Engineer: The target is a GGDEF domain-containing protein from Pseudomonadota: MSQATIELCEKFLYTLEWLLAVTKRYTSQVHFGLVHINFSNPRLLGDTYGAQEATHKLDQILINLQAAFRKTDLVARDGVDFWVLVPFTPTDEILADKIREIIAIASQSSLEIVERDISIFSLPFCVPELNQDYTAAEFLAYLKKNHVRLASHKIVLPPVTS

The starting nanobody is: EVQLVESGGGLVQPGGSLRLSCAASDYTLSRYPMGWYRQAPGKGREFVAAISTIGKTEYADSVKGRFTISRDNSKNTVYLQMNSLRAEDTAVYYCAARKIMGDEPAYWGQGTQVTVSS

In silico complex, binder last:
Amino acid sequence: MSQATIELCEKFLYTLEWLLAVTKRYTSQVHFGLVHINFSNPRLLGDTYGAQEATHKLDQILINLQAAFRKTDLVARDGVDFWVLVPFTPTDEILADKIREIIAIASQSSLEIVERDISIFSLPFCVPELNQDYTAAEFLAYLKKNHVRLASHKIVLPPVTS
Amino acid sequence: EVQLVESGGGLVQPGGSLRLSCAASDYTLSRYPMGWYRQAPGKGREFVAAISTIGKTEYADSVKGRFTISRDNSKNTVYLQMNSLRAEDTAVYYCAARKIMGDEPAYWGQGTQVTVSS
Repeated sequence: MSQATIELCEKFLYTLEWLLAVTKRYTSQVHFGLVHINFSNPRLLGDTYGAQEATHKLDQILINLQAAFRKTDLVARDGVDFWVLVPFTPTDEILADKIREIIAIASQSSLEIVERDISIFSLPFCVPELNQDYTAAEFLAYLKKNHVRLASHKIVLPPVTS
Repeated sequence: EVQLVESGGGLVQPGGSLRLSCAASDYTLSRYPMGWYRQAPGKGREFVAAISTIGKTEYADSVKGRFTISRDNSKNTVYLQMNSLRAEDTAVYYCAARKIMGDEPAYWGQGTQVTVSS
């Protein structure tokens, strides 16, 4: 993981933790989207490109996502998982269509050999179990574990093979 | 790493035509919404034309009917055809890749000079 990638993860987690605290205090006033993108078959990426080249390609995904999202949006990578924070943005079909387009374009030619599993979360949640004091990292882990139940939108981009 | 390179600028007489090209070094970048902007001496940079990922075009009022933006994805290139050129079109023309979320440029080219003079 590069120095720039580590710094982006730290900024993302700091900002998310702050927003979670803000939404807890001002639940009716703050709304944001949180997007999870998973490249579902890291073994195939490693077998096809080798570990070093697969990592370089995933780092390029991070750069392409940053170029596609607004200056007010944050992007972070953790292995084959990517997270995007879209503040004050309705989590509707317009957003879902844009996310689908961005990920399809960003993964073209080399990374579309694997499935990309996308979950969009509309925050804050209304479920009582999420009123606990999570760190940002714990919150993201919880979302990954429970994405089928918690995501407002699910998008699957199937592998593009010949 | 990511580069946009403009070409095709030069000196042309009023009423003449010129075609600008913008080559992208990256396949992914060439598929983004793309735009042309210009900056006259002593002025701010202004929007000229844009083309979306699906080919929808947009133009500044000052160039509508005279300029045409187009894209060739097989060549990773965006074009600006400029017809009926006027002195006020004199500027440095910049190609930009635009963000899909929002409407602001993500990457800029270095620019190519267009001079319209008798």

Analyst: All structures and binding outcomes here are computed predictions, not measurements.

Engineer: Numbering each chain sequentially, would ordering glycine in place of Arg31 in CDR1 give me a better binder?

Analyst: No, a worse one is predicted. Arg31 hydrogen-bonds to target Gln108. Glycine has no side chain to do that, and no reliable binding pose emerges.

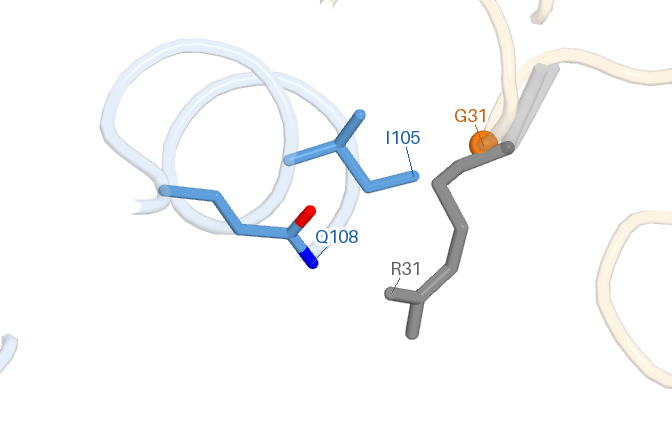
Glycine in place of Arg31 near target Ile105 and Gln108, with the old side chain gray, the new residue orange and the target's residues blue. Each close-up shows one of several predicted models, with close polar atoms joined by dashes; the description keeps to bonds found in a majority of the models.

Engineer: Would tyrosine in place of Lys99 in CDR3 tighten or loosen the grip?

Analyst: Loosen it greatly, by prediction. Lys99 hydrogen-bonds to the target backbone at Gln66 and Phe69 and rests against Ala68. The variant cannot be placed confidently; perhaps a rigid ring cannot follow lysine's path.

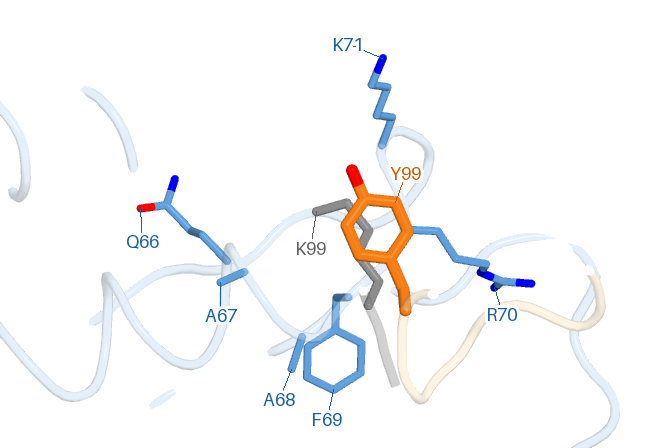
Tyrosine in place of Lys99, beside target Gln66 through Lys71.

Engineer: What happens to binding with phenylalanine in place of Tyr107 in CDR3?

Analyst: Predicted binding stays about level. Either ring lies against target Ala67, so the hydroxyl seems dispensable. Tyr107 stays.

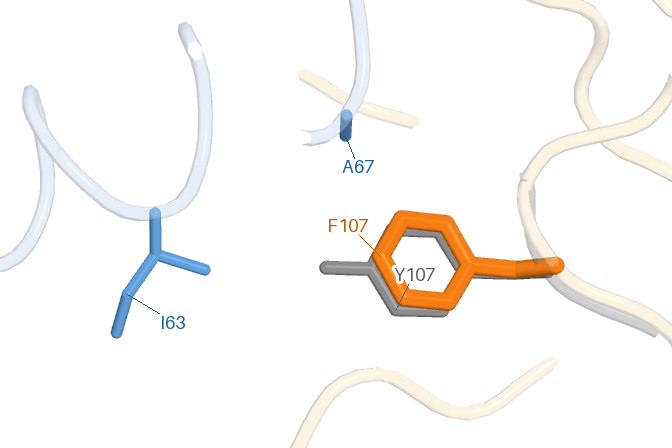
Phenylalanine in place of Tyr107, near target Ile63 and Ala67.

Engineer: Does asparagine in place of Ile100 in CDR3 make a weaker or stronger partner?

Analyst: Much weaker, as modelled. Ile100 forms a backbone-to-backbone hydrogen bond with target Ala68 and touches target Ile102. Asparagine leaves the pose uncertain, plausibly because a polar amide suits that hydrophobic neighbour poorly.

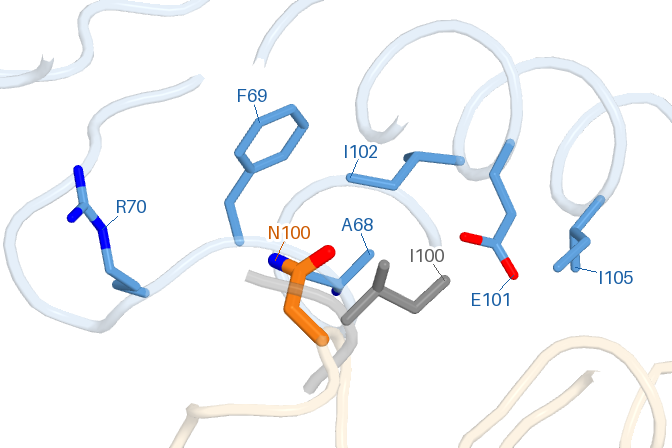
Asparagine in place of Ile100, overlaid on the earlier pose near target Ala68, Ile102 and Ile105.

Engineer: Report the expected outcome of tryptophan in place of Arg31.

Analyst: Binding is expected to be badly impaired, and no dependable pose is found. The bulky indole may be unable to reproduce arginine's flexible reach to target Gln108.

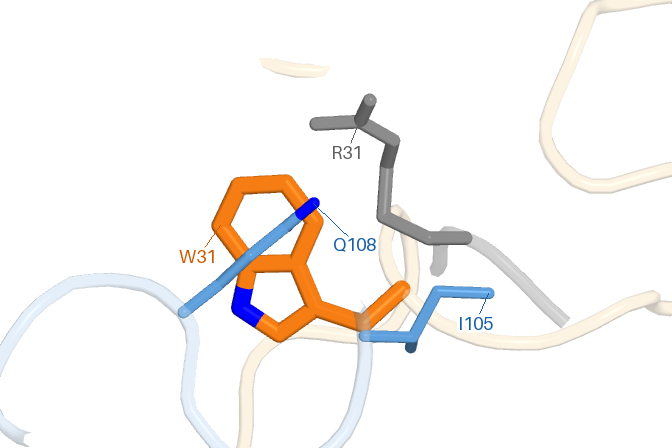
Tryptophan in place of Arg31, near target Ile105 and Gln108.

Engineer: Is arginine in place of Tyr27 in CDR1 favourable or unfavourable?

Analyst: Neither; the prediction looks neutral. Tyr27 touches and hydrogen-bonds to target Gln108, while arginine finds no lasting partner. Binder Tyr32 also loses target Asn64, Ala68 and Ile105, but binder Lys99 and Ile100 gain contacts with target Ala67 and Glu101 respectively, which may compensate. Tyr27 stays.

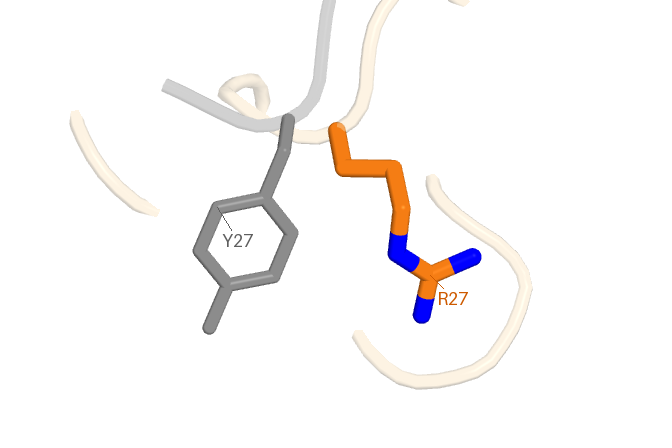
Arginine in place of Tyr27, with the old binder overlaid on the new pose and no target residue close enough to draw.

Engineer: Would ordering glutamine in place of Arg31 give me a better binder?

Analyst: No, a worse one is predicted, with an uncertain pose. Glutamine can hydrogen-bond, but it is shorter and uncharged, so it may not replace arginine's link to target Gln108.

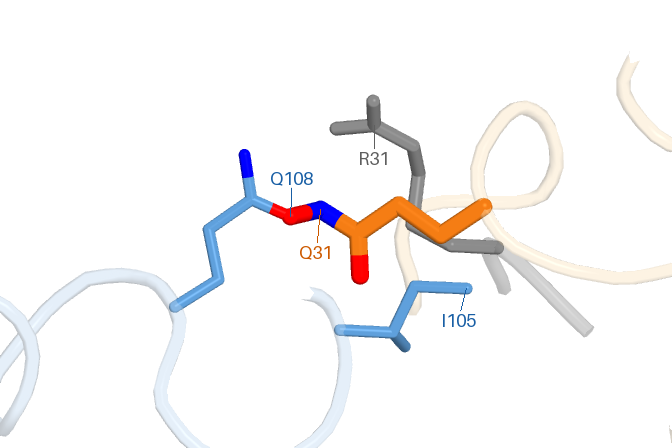
Glutamine in place of Arg31, near target Ile105 and Gln108.

Engineer: Would alanine in place of Thr53 in CDR2 tighten or loosen the grip?

Analyst: Loosen it, as modelled. Thr53 hydrogen-bonds to target Glu101 and sits against both it and Ile105. Alanine yields no trustworthy pose, and probably offers too little side chain to engage them.

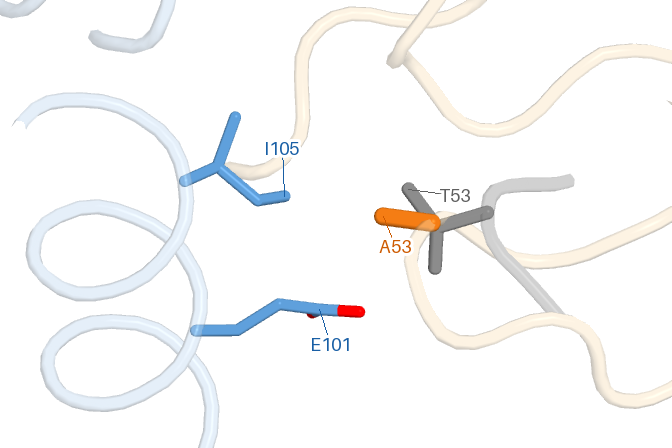
Alanine in place of Thr53, near target Glu101 and Ile105.

Engineer: What happens with phenylalanine in place of Met101 in CDR3?

Analyst: Predicted binding deteriorates sharply. Met101 pairs its backbone with that of target Ala68 and nestles among target Phe69, Arg70, Leu95 and Lys98. The variant has no reliable pose, suggesting this pocket takes a flexible chain more readily than a broad ring.

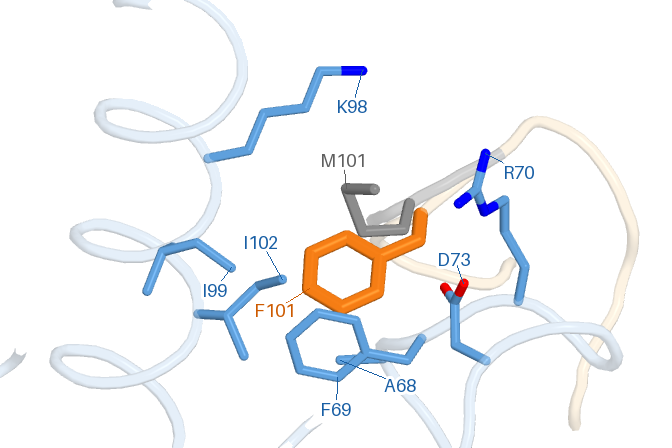
Phenylalanine in place of Met101, overlaid on the earlier pose near target Phe69, Arg70 and Lys98.

Engineer: Take histidine in place of Tyr27, isoleucine in place of Arg31, valine in place of Ile100 and aspartate in place of Gly102 together. Is that candidate a weaker or stronger partner?

Analyst: Stronger, by prediction, and it becomes the current lead. His27 and Ile31 both give up target Gln108. His27 finds no steady replacement, but Ile31 meets the hydrophobic target residues Ala67 and Ile105. Val100 touches target Lys98, Glu101 and Ile102, though the backbone bond to Ala68 is not seen here. Asp102 leans on target Arg70, which glycine only grazes.

Binder Met101 also gains target Ile102, while binder Tyr32 loses target Asn64, Ala68 and Ile105. The edits arrive together, so none can take the credit alone.

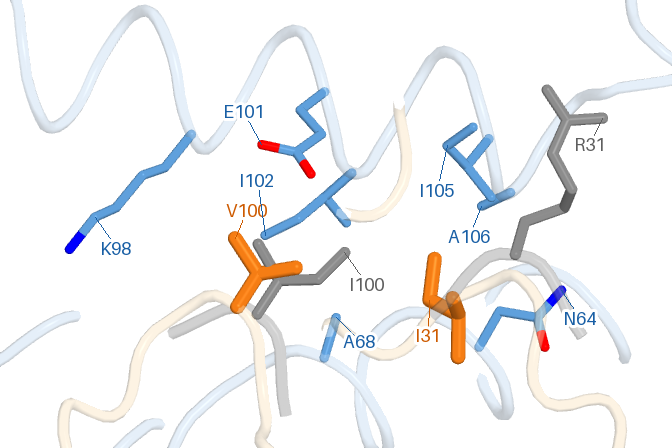
Valine in place of Ile100 and isoleucine in place of Arg31, near target Ala68, Lys98, Ile102 and Ile105.

Engineer: Report the expected outcome of lysine in place of Ile31.

Analyst: Expected binding falls below the current lead's. Lysine trades packing against target Ala67 and Ile105 for a hydrogen bond to Asn64, and binder Tyr32 loses target Ala67. Binder Thr53 gains a backbone hydrogen bond to target Glu101, and binder Asp103 a salt bridge to target Lys98, but these apparently do not repay the lost hydrophobic contact.

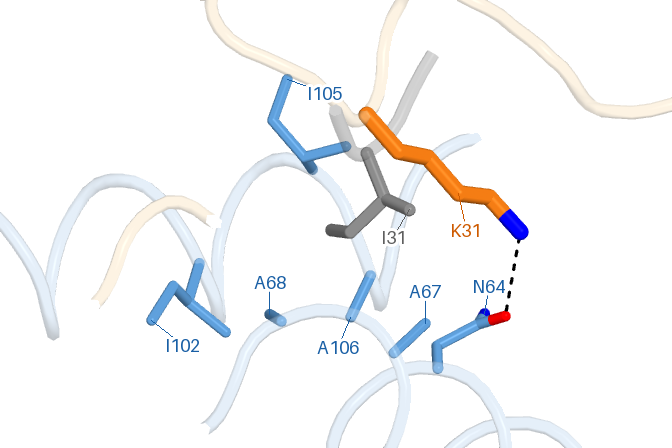
Lysine in place of Ile31, near target Asn64, Ala67 and Ile105.

Engineer: Is arginine in place of Lys99 favourable or unfavourable?

Analyst: Favourable, as computed, and it is carried forward. Lysine touches target Ala67 and bonds to the backbone of Gln66 and Phe69. Arginine keeps those bonds and exchanges the Ala67 packing for a hydrogen bond to its backbone. Its guanidinium group probably reaches more carbonyls than lysine's amine can.

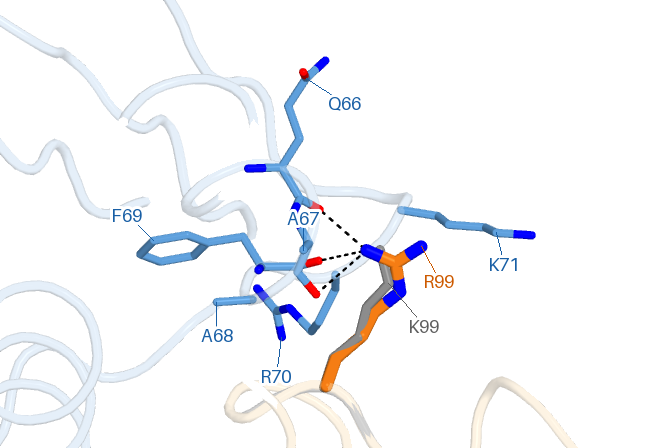
Arginine in place of Lys99, beside target Gln66 through Lys71.

Engineer: Would ordering histidine in place of Arg99 give me a better binder?

Analyst: No, a far worse one is predicted. Histidine bonds to the target backbone at Ala67 and Phe69 and touches Phe69, but misses Gln66. Binder Met101 loses its backbone bond to target Ala68, and binder Ile31 shifts from target Ala106 to Asn64 and Ala67. Together with the tyrosine result, this suggests a need for length and positive charge.

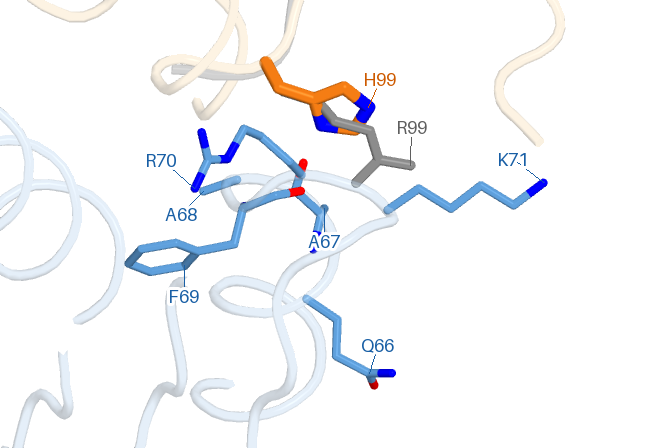
Histidine in place of Arg99, beside target Gln66 through Lys71.

Engineer: Would histidine in place of Tyr32 in CDR1 tighten or loosen the grip?

Analyst: Neither, the prediction suggests. Both rings rest on target Ala67. Binder Thr28 gains contact with that residue, while binder Arg99 loses its bond to it and binder Ile31 loses target Ala68. These shifts seem to cancel, and Tyr32 stays.

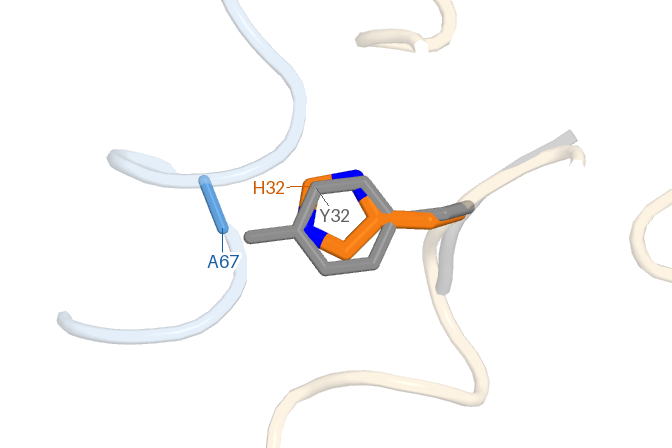
Histidine in place of Tyr32, near target Ala67.

Engineer: What happens with aspartate in place of the binder's Ala106 in CDR3?

Analyst: Predicted binding improves, and the edit is kept. Neither residue steadily touches the target, so direct contact does not explain it. Elsewhere, binder Asp103 gains a salt bridge to target Lys98 and binder Arg99 meets target Lys71, while binder Asp102 leaves target Arg70. The effect may run through the loop's shape or charge.

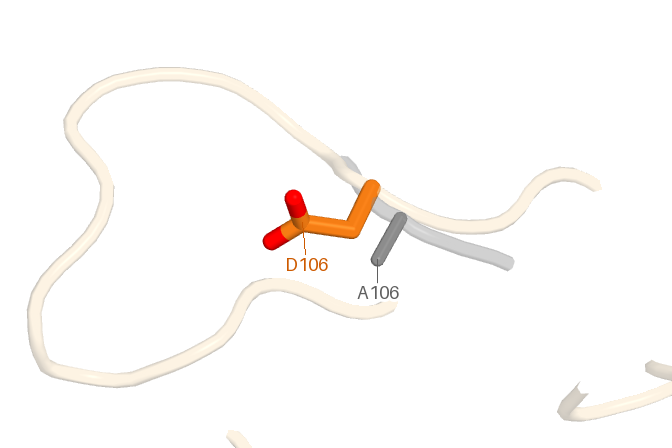
Aspartate in place of binder Ala106, with no target residue close enough to draw.

Engineer: Does isoleucine in place of Thr53 make a weaker or stronger partner?

Analyst: Stronger, as modelled, making it the current lead. The hydrogen bond to target Glu101 goes, but isoleucine still covers Glu101 and Ile105 and adds Ile102. Binder Ile54 now meets target Glu101 and Ile105 too. Binder Val100 trades target Glu101 for Ala68, while binder Ile31 and Arg99 lose target Ala68 and Lys71 respectively. Given the alanine result, hydrophobic bulk seems to matter more here than a hydroxyl.

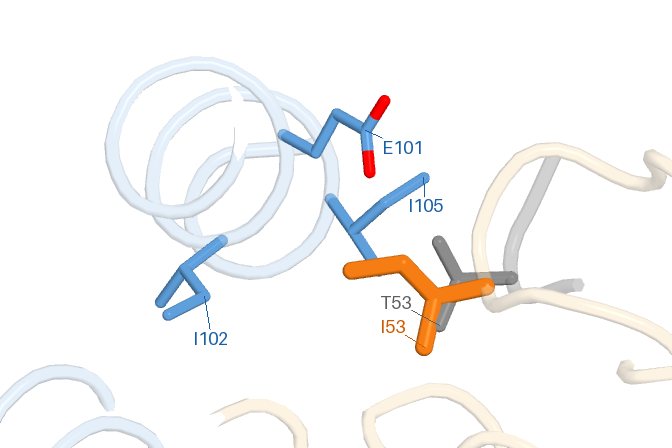
Isoleucine in place of Thr53, near target Glu101, Ile102 and Ile105.

Engineer: Report the expected outcome of aspartate in place of Val100.

Analyst: Binding is expected to be severely impaired. Val100 shares a backbone hydrogen bond with target Ala68 and fits against Ala68, Lys98 and Ile102. Aspartate gives no convincing pose. As with asparagine, burying a polar group here is probably costly, even with target Lys98 nearby.

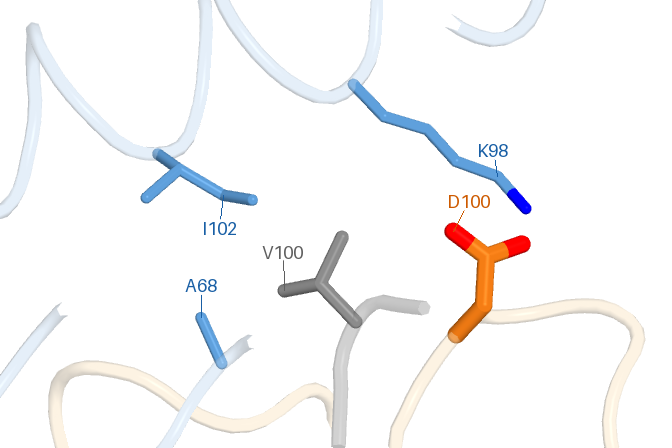
Aspartate in place of Val100, overlaid on the earlier pose near target Ala68, Lys98 and Ile102.

Engineer: Which design is best overall?

Analyst: The one carrying His27, Ile31, Ile53, Arg99, Val100, Asp102 and Asp106. It is predicted to bind far better than the start, with a confidently modelled interface. Its sequence is: EVQLVESGGGLVQPGGSLRLSCAASDHTLSIYPMGWYRQAPGKGREFVAAISIIGKTEYADSVKGRFTISRDNSKNTVYLQMNSLRAEDTAVYYCAARRVMDDEPDYWGQGTQVTVSS

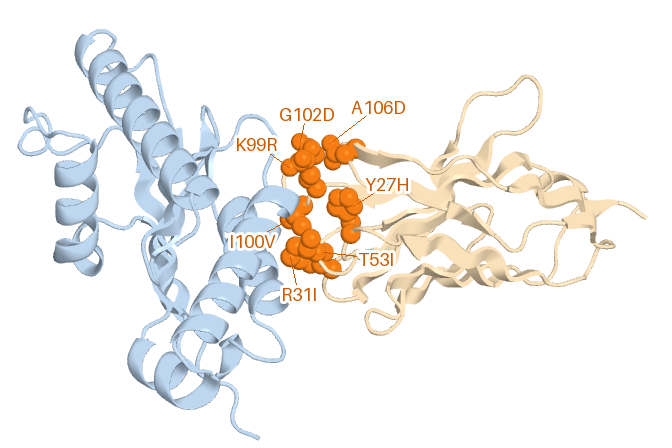
The whole final complex, with the target pale blue, the binder pale orange and side chains that differ from the start as orange spheres.

Engineer: What does this target want from a binder?

Analyst: The predictions favour a CDR3 that grips the target backbone from Gln66 to Phe69. Binder position 99 does best with a long, positive hydrogen-bond donor, arginine ahead of lysine. Position 100 suits a branched hydrophobic side chain and 101 a flexible methionine, both bonding through their backbones to target Ala68.

They also favour aliphatic cover over the target helix around Ile102 and Ile105, supplied by binder Ile31, Ile53 and Ile54. Aspartate at binder position 106 appears to help indirectly, while 27, 32 and 107 tolerate the replacements tried. They argue against rings at binder positions 99 and 101, asparagine or aspartate at 100, alanine at 53, and glycine, glutamine, lysine or especially tryptophan at 31.